# Mutating a minibinder against a tail assembly chaperone

The target is a tail assembly chaperone from Hyphomicrobiales, or possibly one domain of it.

Target sequence: MSTFEFDGFDAYSLDENLENGQGVTIEYDDGRRFTIHRAGGANKRFGQLLSARMKPLARKIETGTLPDETANRILAEVYAATVIIGWEGITSKGQPVPFTAENVVAFLLAMPEVFTAIRQDANNLANFRREATEIAAKN

Starting minibinder sequence: NKEELEEILKAAAKDYLMLEILYFMAEHKIEEEEPDEEEEFILEELKEQMEEAFERYEAIKEEYEEVVENE

All structures and binding effects described here come from computation, and none has been measured in a laboratory.

## Design 1: K14Y

Lys14, on the binder's first helix, lies against the target's Asp68 and forms a salt bridge with it. Replacing it with tyrosine leaves predicted binding about the same, so the starting design remains the current lead.

Tyr14 still touches Asp68, and it packs and hydrogen-bonds against the backbone at the target's Gly64 and Leu66. These gains may offset the missing salt bridge and the contacts that binder Tyr16 and Leu17 lose.

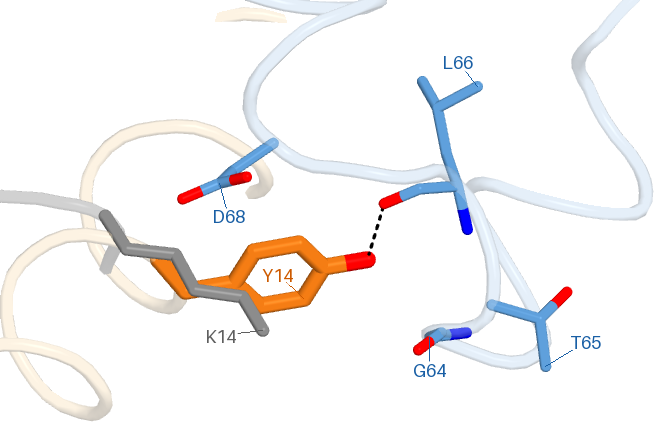
K14Y beside target Gly64, Thr65, Leu66 and Asp68, with the old side chain gray, the new one orange and target residues blue. Dashes in these pictures mark polar contacts in a single prediction; only those that persist from model to model count as bonds in the text.

## Design 2: M18Q

Binder Met18, one turn further along, packs against the target's Ala71. With glutamine here, the modelled interaction is essentially unchanged, and the mutation is dropped.

Gln18 only grazes the target's Gly64. Since trading a hydrophobic side chain for a polar one costs so little, methionine probably contributes little at this position.

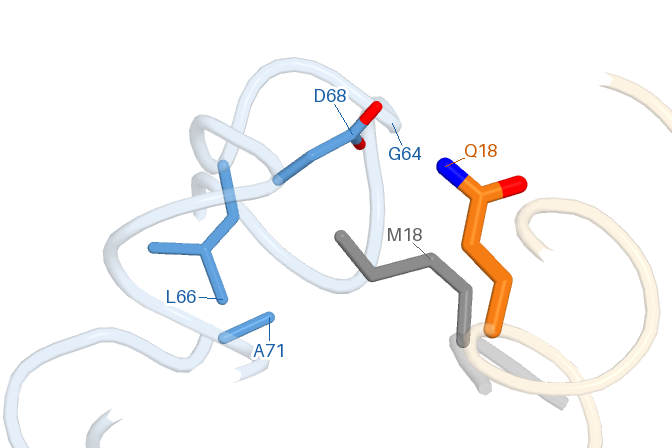
M18Q with target Gly64, Leu66, Asp68 and Ala71.

## Design 3: E20D

Glu20 of the binder hydrogen-bonds to the target's Tyr79 and both packs and forms a salt bridge with its Arg119. Shortening it to aspartate is predicted to weaken binding, and the current lead keeps glutamate.

Asp20 retains the salt bridge but loses the packing and the bond to Tyr79. The charge is the same, so the site appears to need glutamate's extra reach as well.

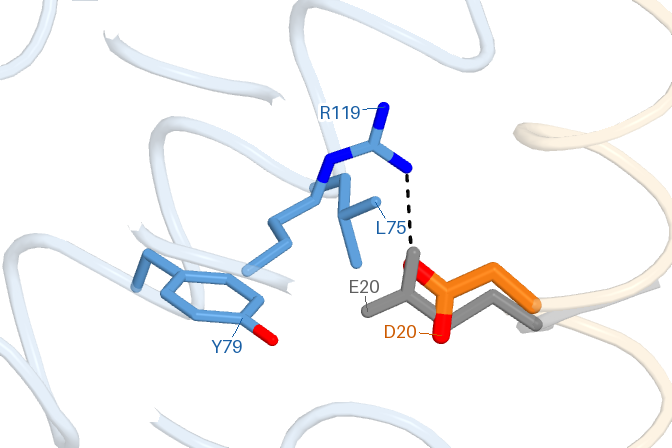
E20D with target Leu75, Tyr79 and Arg119.

## Design 4: K61M

On the binder's second helix, Lys61 forms a salt bridge with the target's Glu113. The calculation is indifferent to methionine in its place, so lysine stays.

Met61 packs against Glu113, and binder Glu65 no longer sits close to that like charge. Packing and reduced repulsion may together make up for the lost ion pair.

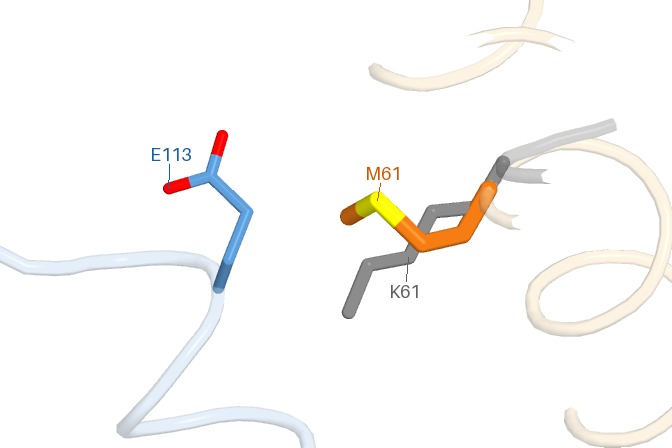
K61M with target Glu113.

## Design 5: K14N

Binder Lys14, the salt-bridge partner of target Asp68, now becomes asparagine. The modelled interaction gets stronger, and this design becomes the current lead.

Asn14 rests against Asp68 and hydrogen-bonds to both it and the target's Asn72. Binder Ile21 gains contact with target Ala71, although binder Glu20 loses its bond to Tyr79. A short amide may suit this polar patch because it makes hydrogen bonds without having to immobilize a long, flexible chain.

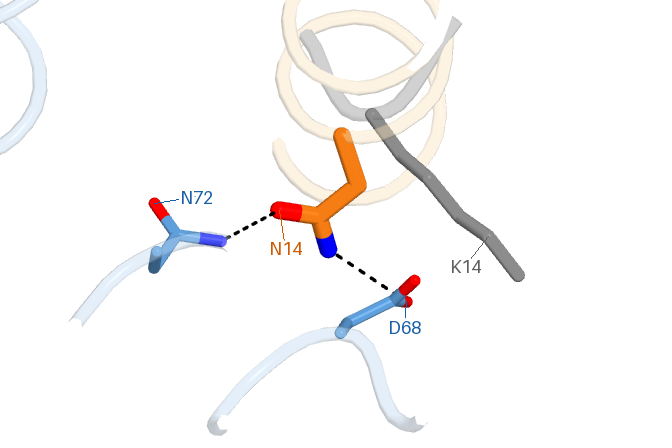
K14N with target Asp68 and Asn72.

## Design 6: E20S/H28D

In the current lead, Glu20 pairs with the target's Arg119, while His28 lies against the target's Gly47, Gln48 and Ser51. Changing them to serine and aspartate is strongly disfavored by the calculation, and neither mutation is kept.

The binder can no longer be placed with confidence, so there are no new contacts to interpret. Serine lacks glutamate's charge and reach, and aspartate lacks histidine's flat ring. Either loss could be responsible.

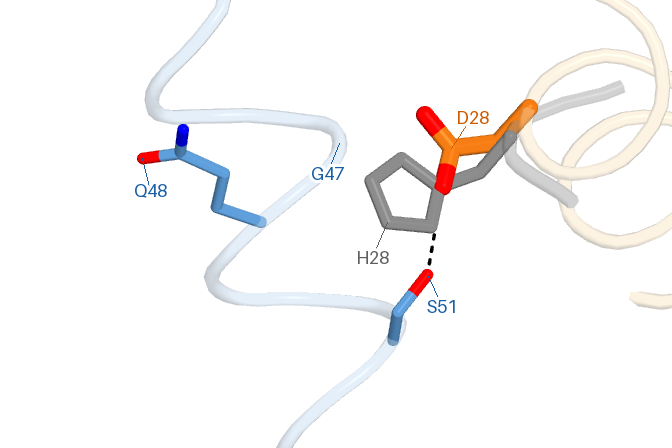
H28D with target Gly47, Gln48 and Ser51.

## Design 7: F24V/M25W

Binder Phe24 packs against the target's Phe46, Leu50 and Asn123, and neighboring Met25 against the target's Met54 and Ile61. Valine at 24 with tryptophan at 25 is expected to hurt binding, so the current lead stands.

Val24 keeps Phe46 and Leu50. Trp25 keeps methionine's partners, spreads onto target Ser51, Lys55 and Ala58, and hydrogen-bonds to target Glu62. Binder Asn14 loses its bond to Asn72, but the many gains leave the result poorly explained by contacts. The bulky indole may simply fit awkwardly.

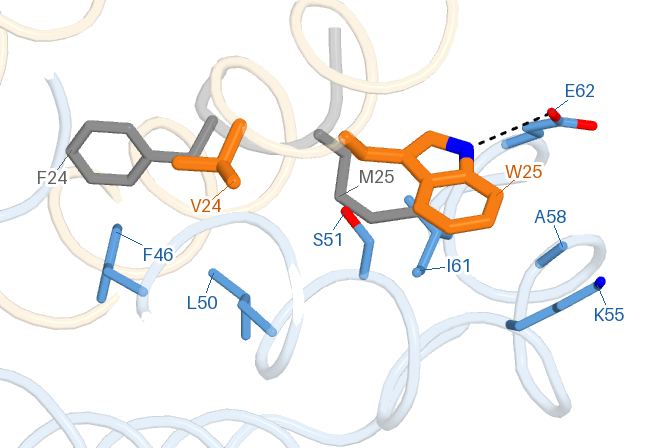
F24V/M25W with target Phe46, Leu50, Ser51, Lys55, Ala58, Ile61 and Glu62.

## Design 8: E20R/H28R

Arginine replaces both binder Glu20, which pairs with target Arg119, and binder His28, which covers target Gly47, Gln48 and Ser51. Predicted binding becomes much weaker, and the pair is discarded.

The binder adopts a different pose. Arg20 now lies against the target's Ile61 and Glu62, while Arg28 bonds to the backbone of target Gly64 and forms a salt bridge with Asp68. In the original pose, Arg20 would face the positive Arg119, a plausible cause of the move, though the change at 28 may contribute.

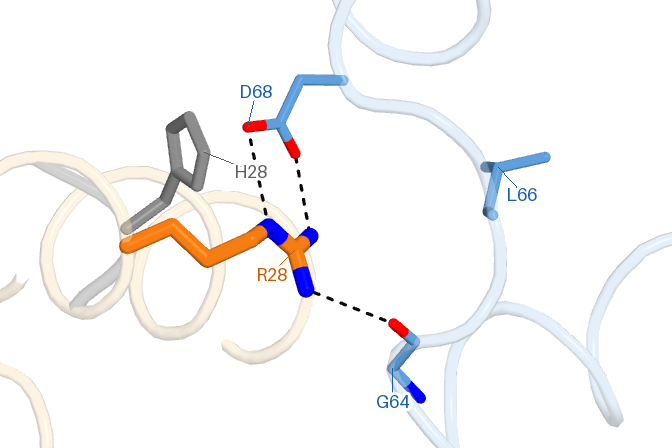
H28R with target Gly64, Leu66 and Asp68, the old binder laid onto the new pose.

## Design 9: M18W/E65H

Met18 of the current lead only brushes the target's Leu66 and Ala71, and binder Glu65 sits near the negatively charged target Glu113. Changing them to tryptophan and histidine is predicted to strengthen binding. Both mutations join K14N in the current lead.

Trp18 packs against the target's Ile61, Leu66 and Ala71 and hydrogen-bonds to Asp68. An indole suits such a spot, offering a broad nonpolar face with a donor on its edge. His65 replaces a likely repulsion with a hydrogen bond to Glu113. Either change could account for the gain, which comes despite binder Asn14 losing its bond to Asn72.

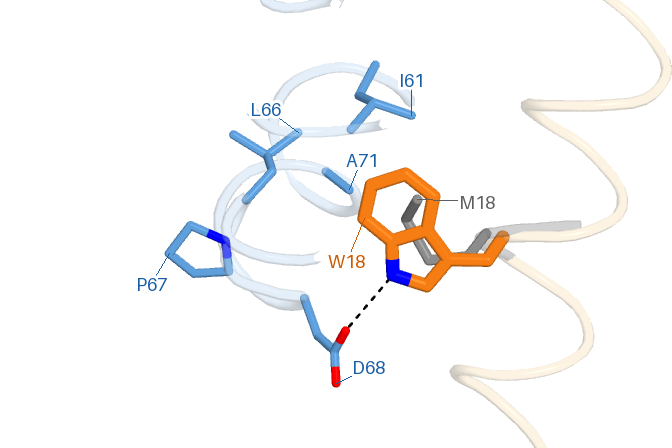
M18W with target Ile61, Leu66, Pro67, Asp68 and Ala71.

## Design 10: F54L

Phe54, on the binder's second helix, rests against the target's Gln120. Leucine makes no appreciable difference to the modelled interaction and is not carried forward.

Leu54 touches the same glutamine, suggesting that this contact does not require an aromatic ring. Binder Glu20 gains hydrogen bonds to target Tyr79 and Asn123, with no evident net benefit.

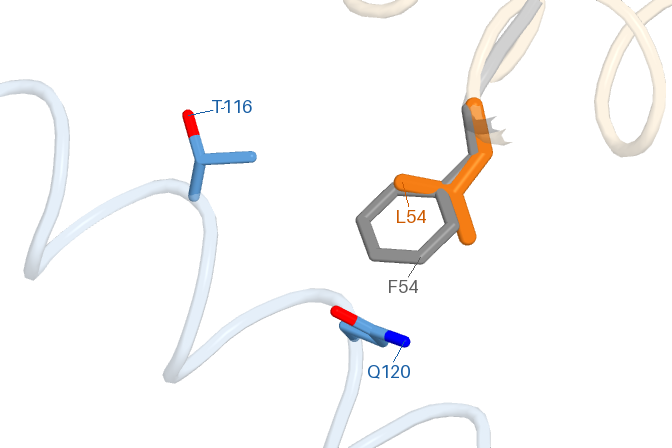
F54L with target Thr116 and Gln120.

## Design 11: F24V/K61R

Binder Phe24 contacts the target's Phe46, Leu50 and Asn123, while binder Lys61 now touches target Glu113 without a salt bridge. The combination of valine at 24 and arginine at 61 is favored by the calculation, and both enter the current lead.

Arg61 packs against Glu113 and restores the salt bridge, a role that suits its broad guanidinium group. Val24 holds on to Phe46 and Leu50, and binder Glu20 regains its bond to Tyr79, perhaps helped by having a smaller neighbor. The credit cannot be divided. However, F24V also appeared in design 7, which hints that Trp25 was the liability there.

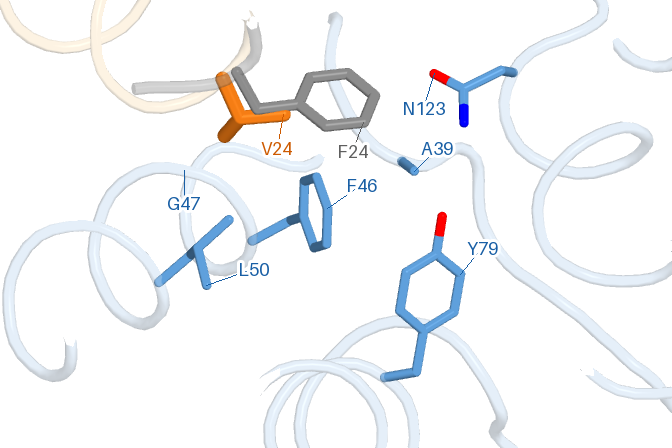
F24V with target Ala39, Phe46, Gly47, Leu50, Tyr79 and Asn123.

## Design 12: I30V/Q49K

Neither Ile30 on the binder's first helix nor Gln49 on its second makes lasting contact with the target. Swapping in valine and lysine is predicted to be neutral, and the current lead is unchanged.

The new side chains also stay clear of the target, which probably explains why they matter so little.

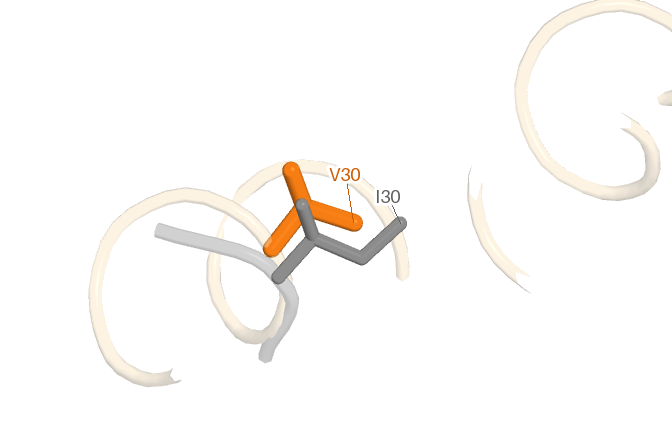
I30V, with no target residue close enough to be drawn.

## Design 13: L9F/A13R

Binder Leu9 makes only glancing contact with the target's Glu113, and binder Ala13 has no consistent partner. Enlarging them to phenylalanine and arginine is expected neither to help nor to hurt, so they are left as they were.

Phe9 packs against Glu113, and Arg13 against the target's Pro112. These contacts lie at the edge of the interface, where they may bury too little surface to count.

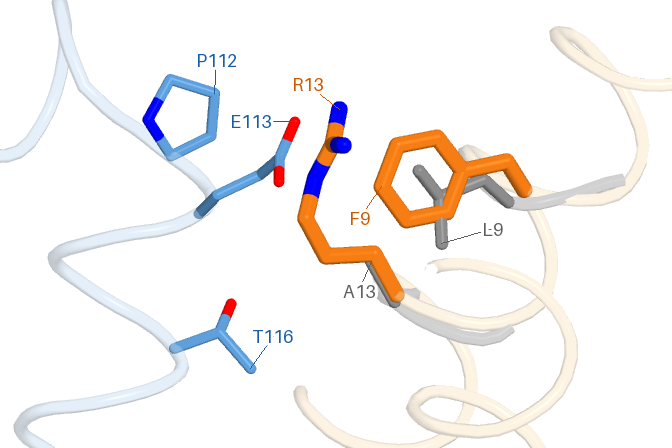
L9F/A13R with target Pro112, Glu113 and Thr116.

## Design 14: L17M

Leu17 of the binder packs against Ala71, Asn72 and Leu75 along a target helix. With methionine, predicted binding holds steady, and leucine is retained.

Met17 keeps Ala71 and Asn72 but trades Leu75 for Asp68, while binder Ile21 picks up the contact with Leu75. The two similarly sized hydrophobic residues seem to serve about equally well.

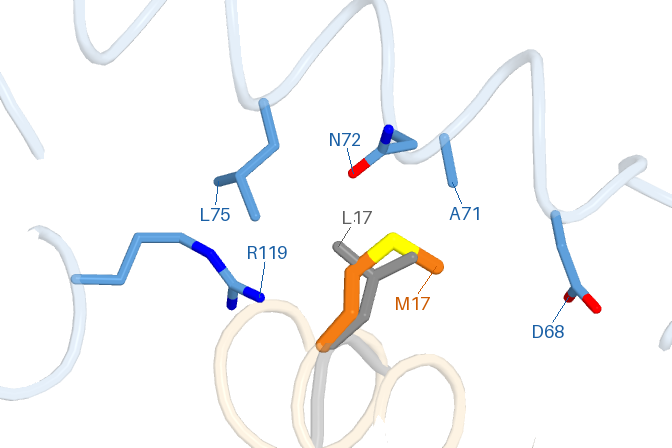
L17M with target Asp68, Ala71, Asn72, Leu75 and Arg119.

## Design 15: W18N/Y57H

Binder Trp18 covers the target's Ile61, Leu66 and Ala71 and bonds to Asp68, while binder Tyr57 lies against target Thr116. With asparagine and histidine in their places, the modelled interaction gets much weaker. Both mutations are dropped.

Asn18 keeps the hydrogen bond but none of the packing, suggesting that tryptophan's nonpolar face is valuable. His57 still touches Thr116, yet nearby binder Arg61 loses its salt bridge to Glu113, so the second mutation may share the blame.

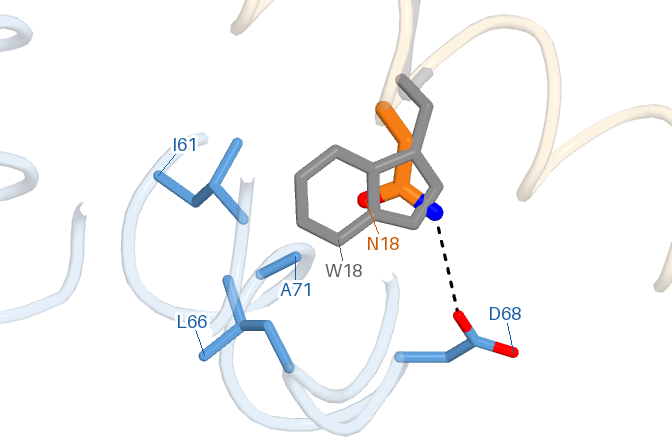
W18N with target Ile61, Leu66, Asp68 and Ala71.

## Design 16: E20W/M50E

Glu20 in the current lead hydrogen-bonds to the target's Tyr79 and Asn123 and pairs with its Arg119. Binder Met50 just reaches Asn123. Tryptophan at 20 with glutamate at 50 is predicted to weaken binding sharply, and the current lead stands.

No reliable pose emerges. A large, uncharged ring is probably a poor substitute in glutamate's polar network, although an effect of the new charge at 50 cannot be excluded.

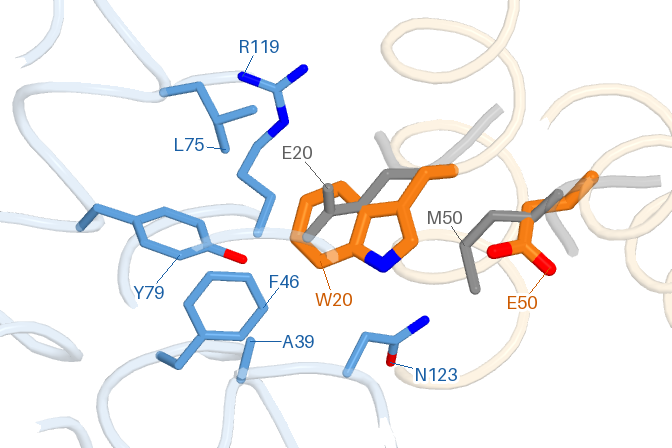
E20W/M50E with target Ala39, Phe46, Leu75, Tyr79, Arg119 and Asn123.

## Design 17: N14D/V24H

Binder Asn14 hydrogen-bonds to the target's Asp68, and binder Val24 packs against the target's Phe46 and Leu50. Changing them to aspartate and histidine leaves the modelled interaction roughly level, so neither is adopted.

Asp14 loses the hydrogen bond and puts a negative charge beside Asp68. His24 gives up Leu50, but packs against target Ala39 and Phe46 and bonds to Asn123. A cost at one site may be masking a gain at the other.

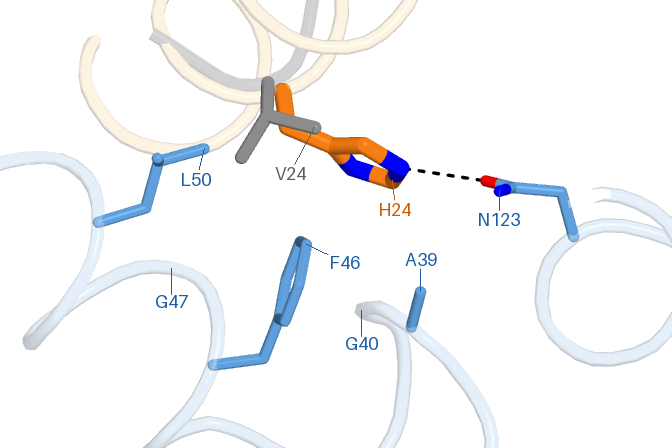
V24H with target Ala39, Gly40, Phe46, Gly47, Leu50 and Asn123.

## The final design

The best design overall is design 11, which carries K14N/M18W/F24V/K61R/E65H. The calculation favors it far above the starting design and models its interface with confidence.

Final sequence: NKEELEEILKAAANDYLWLEILYVMAEHKIEEEEPDEEEEFILEELKEQMEEAFERYEAIREEYHEVVENE

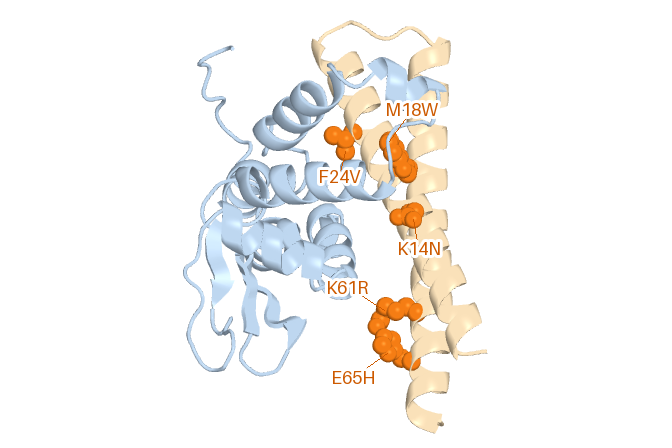
The whole final complex, with the target pale blue, the binder pale orange and the side chains that differ from the start as orange spheres.

## What this target wants from a binder

The predictions favor a first helix that combines hydrophobic packing with well-placed polar groups. Binder Leu17, Trp18, Ile21, Val24 and Met25 cover a surface formed by the target's Phe46, Leu50, Met54, Ile61, Leu66, Ala71 and Leu75. Position 18 appears to reward a large ring that can also donate a hydrogen bond. Position 17 accepts leucine or methionine, and 24 tolerates several sizes.

Binder position 20 looks the most demanding. Glutamate reaches the target's Tyr79, Arg119 and Asn123, and every design that replaces it is disfavored, even with aspartate alone. At 14, asparagine facing target Asp68 is preferred to lysine. Binder His28 seems worth keeping against target Gly47, Gln48 and Ser51, though it is only ever changed together with Glu20.

On the second helix, the predictions favor positive or hydrogen-bonding side chains facing target Glu113, such as Arg61 and His65, each introduced alongside another mutation. Binder Phe54 and Tyr57 add packing around target Thr116 and Gln120, with leucine also acceptable at 54.

The calculations argue against shortening Glu20 or removing its charge and, more tentatively, against shrinking Trp18 or putting tryptophan at 25. Mutations at the rim or away from the interface offer little, and extra contacts do not by themselves mean stronger predicted binding.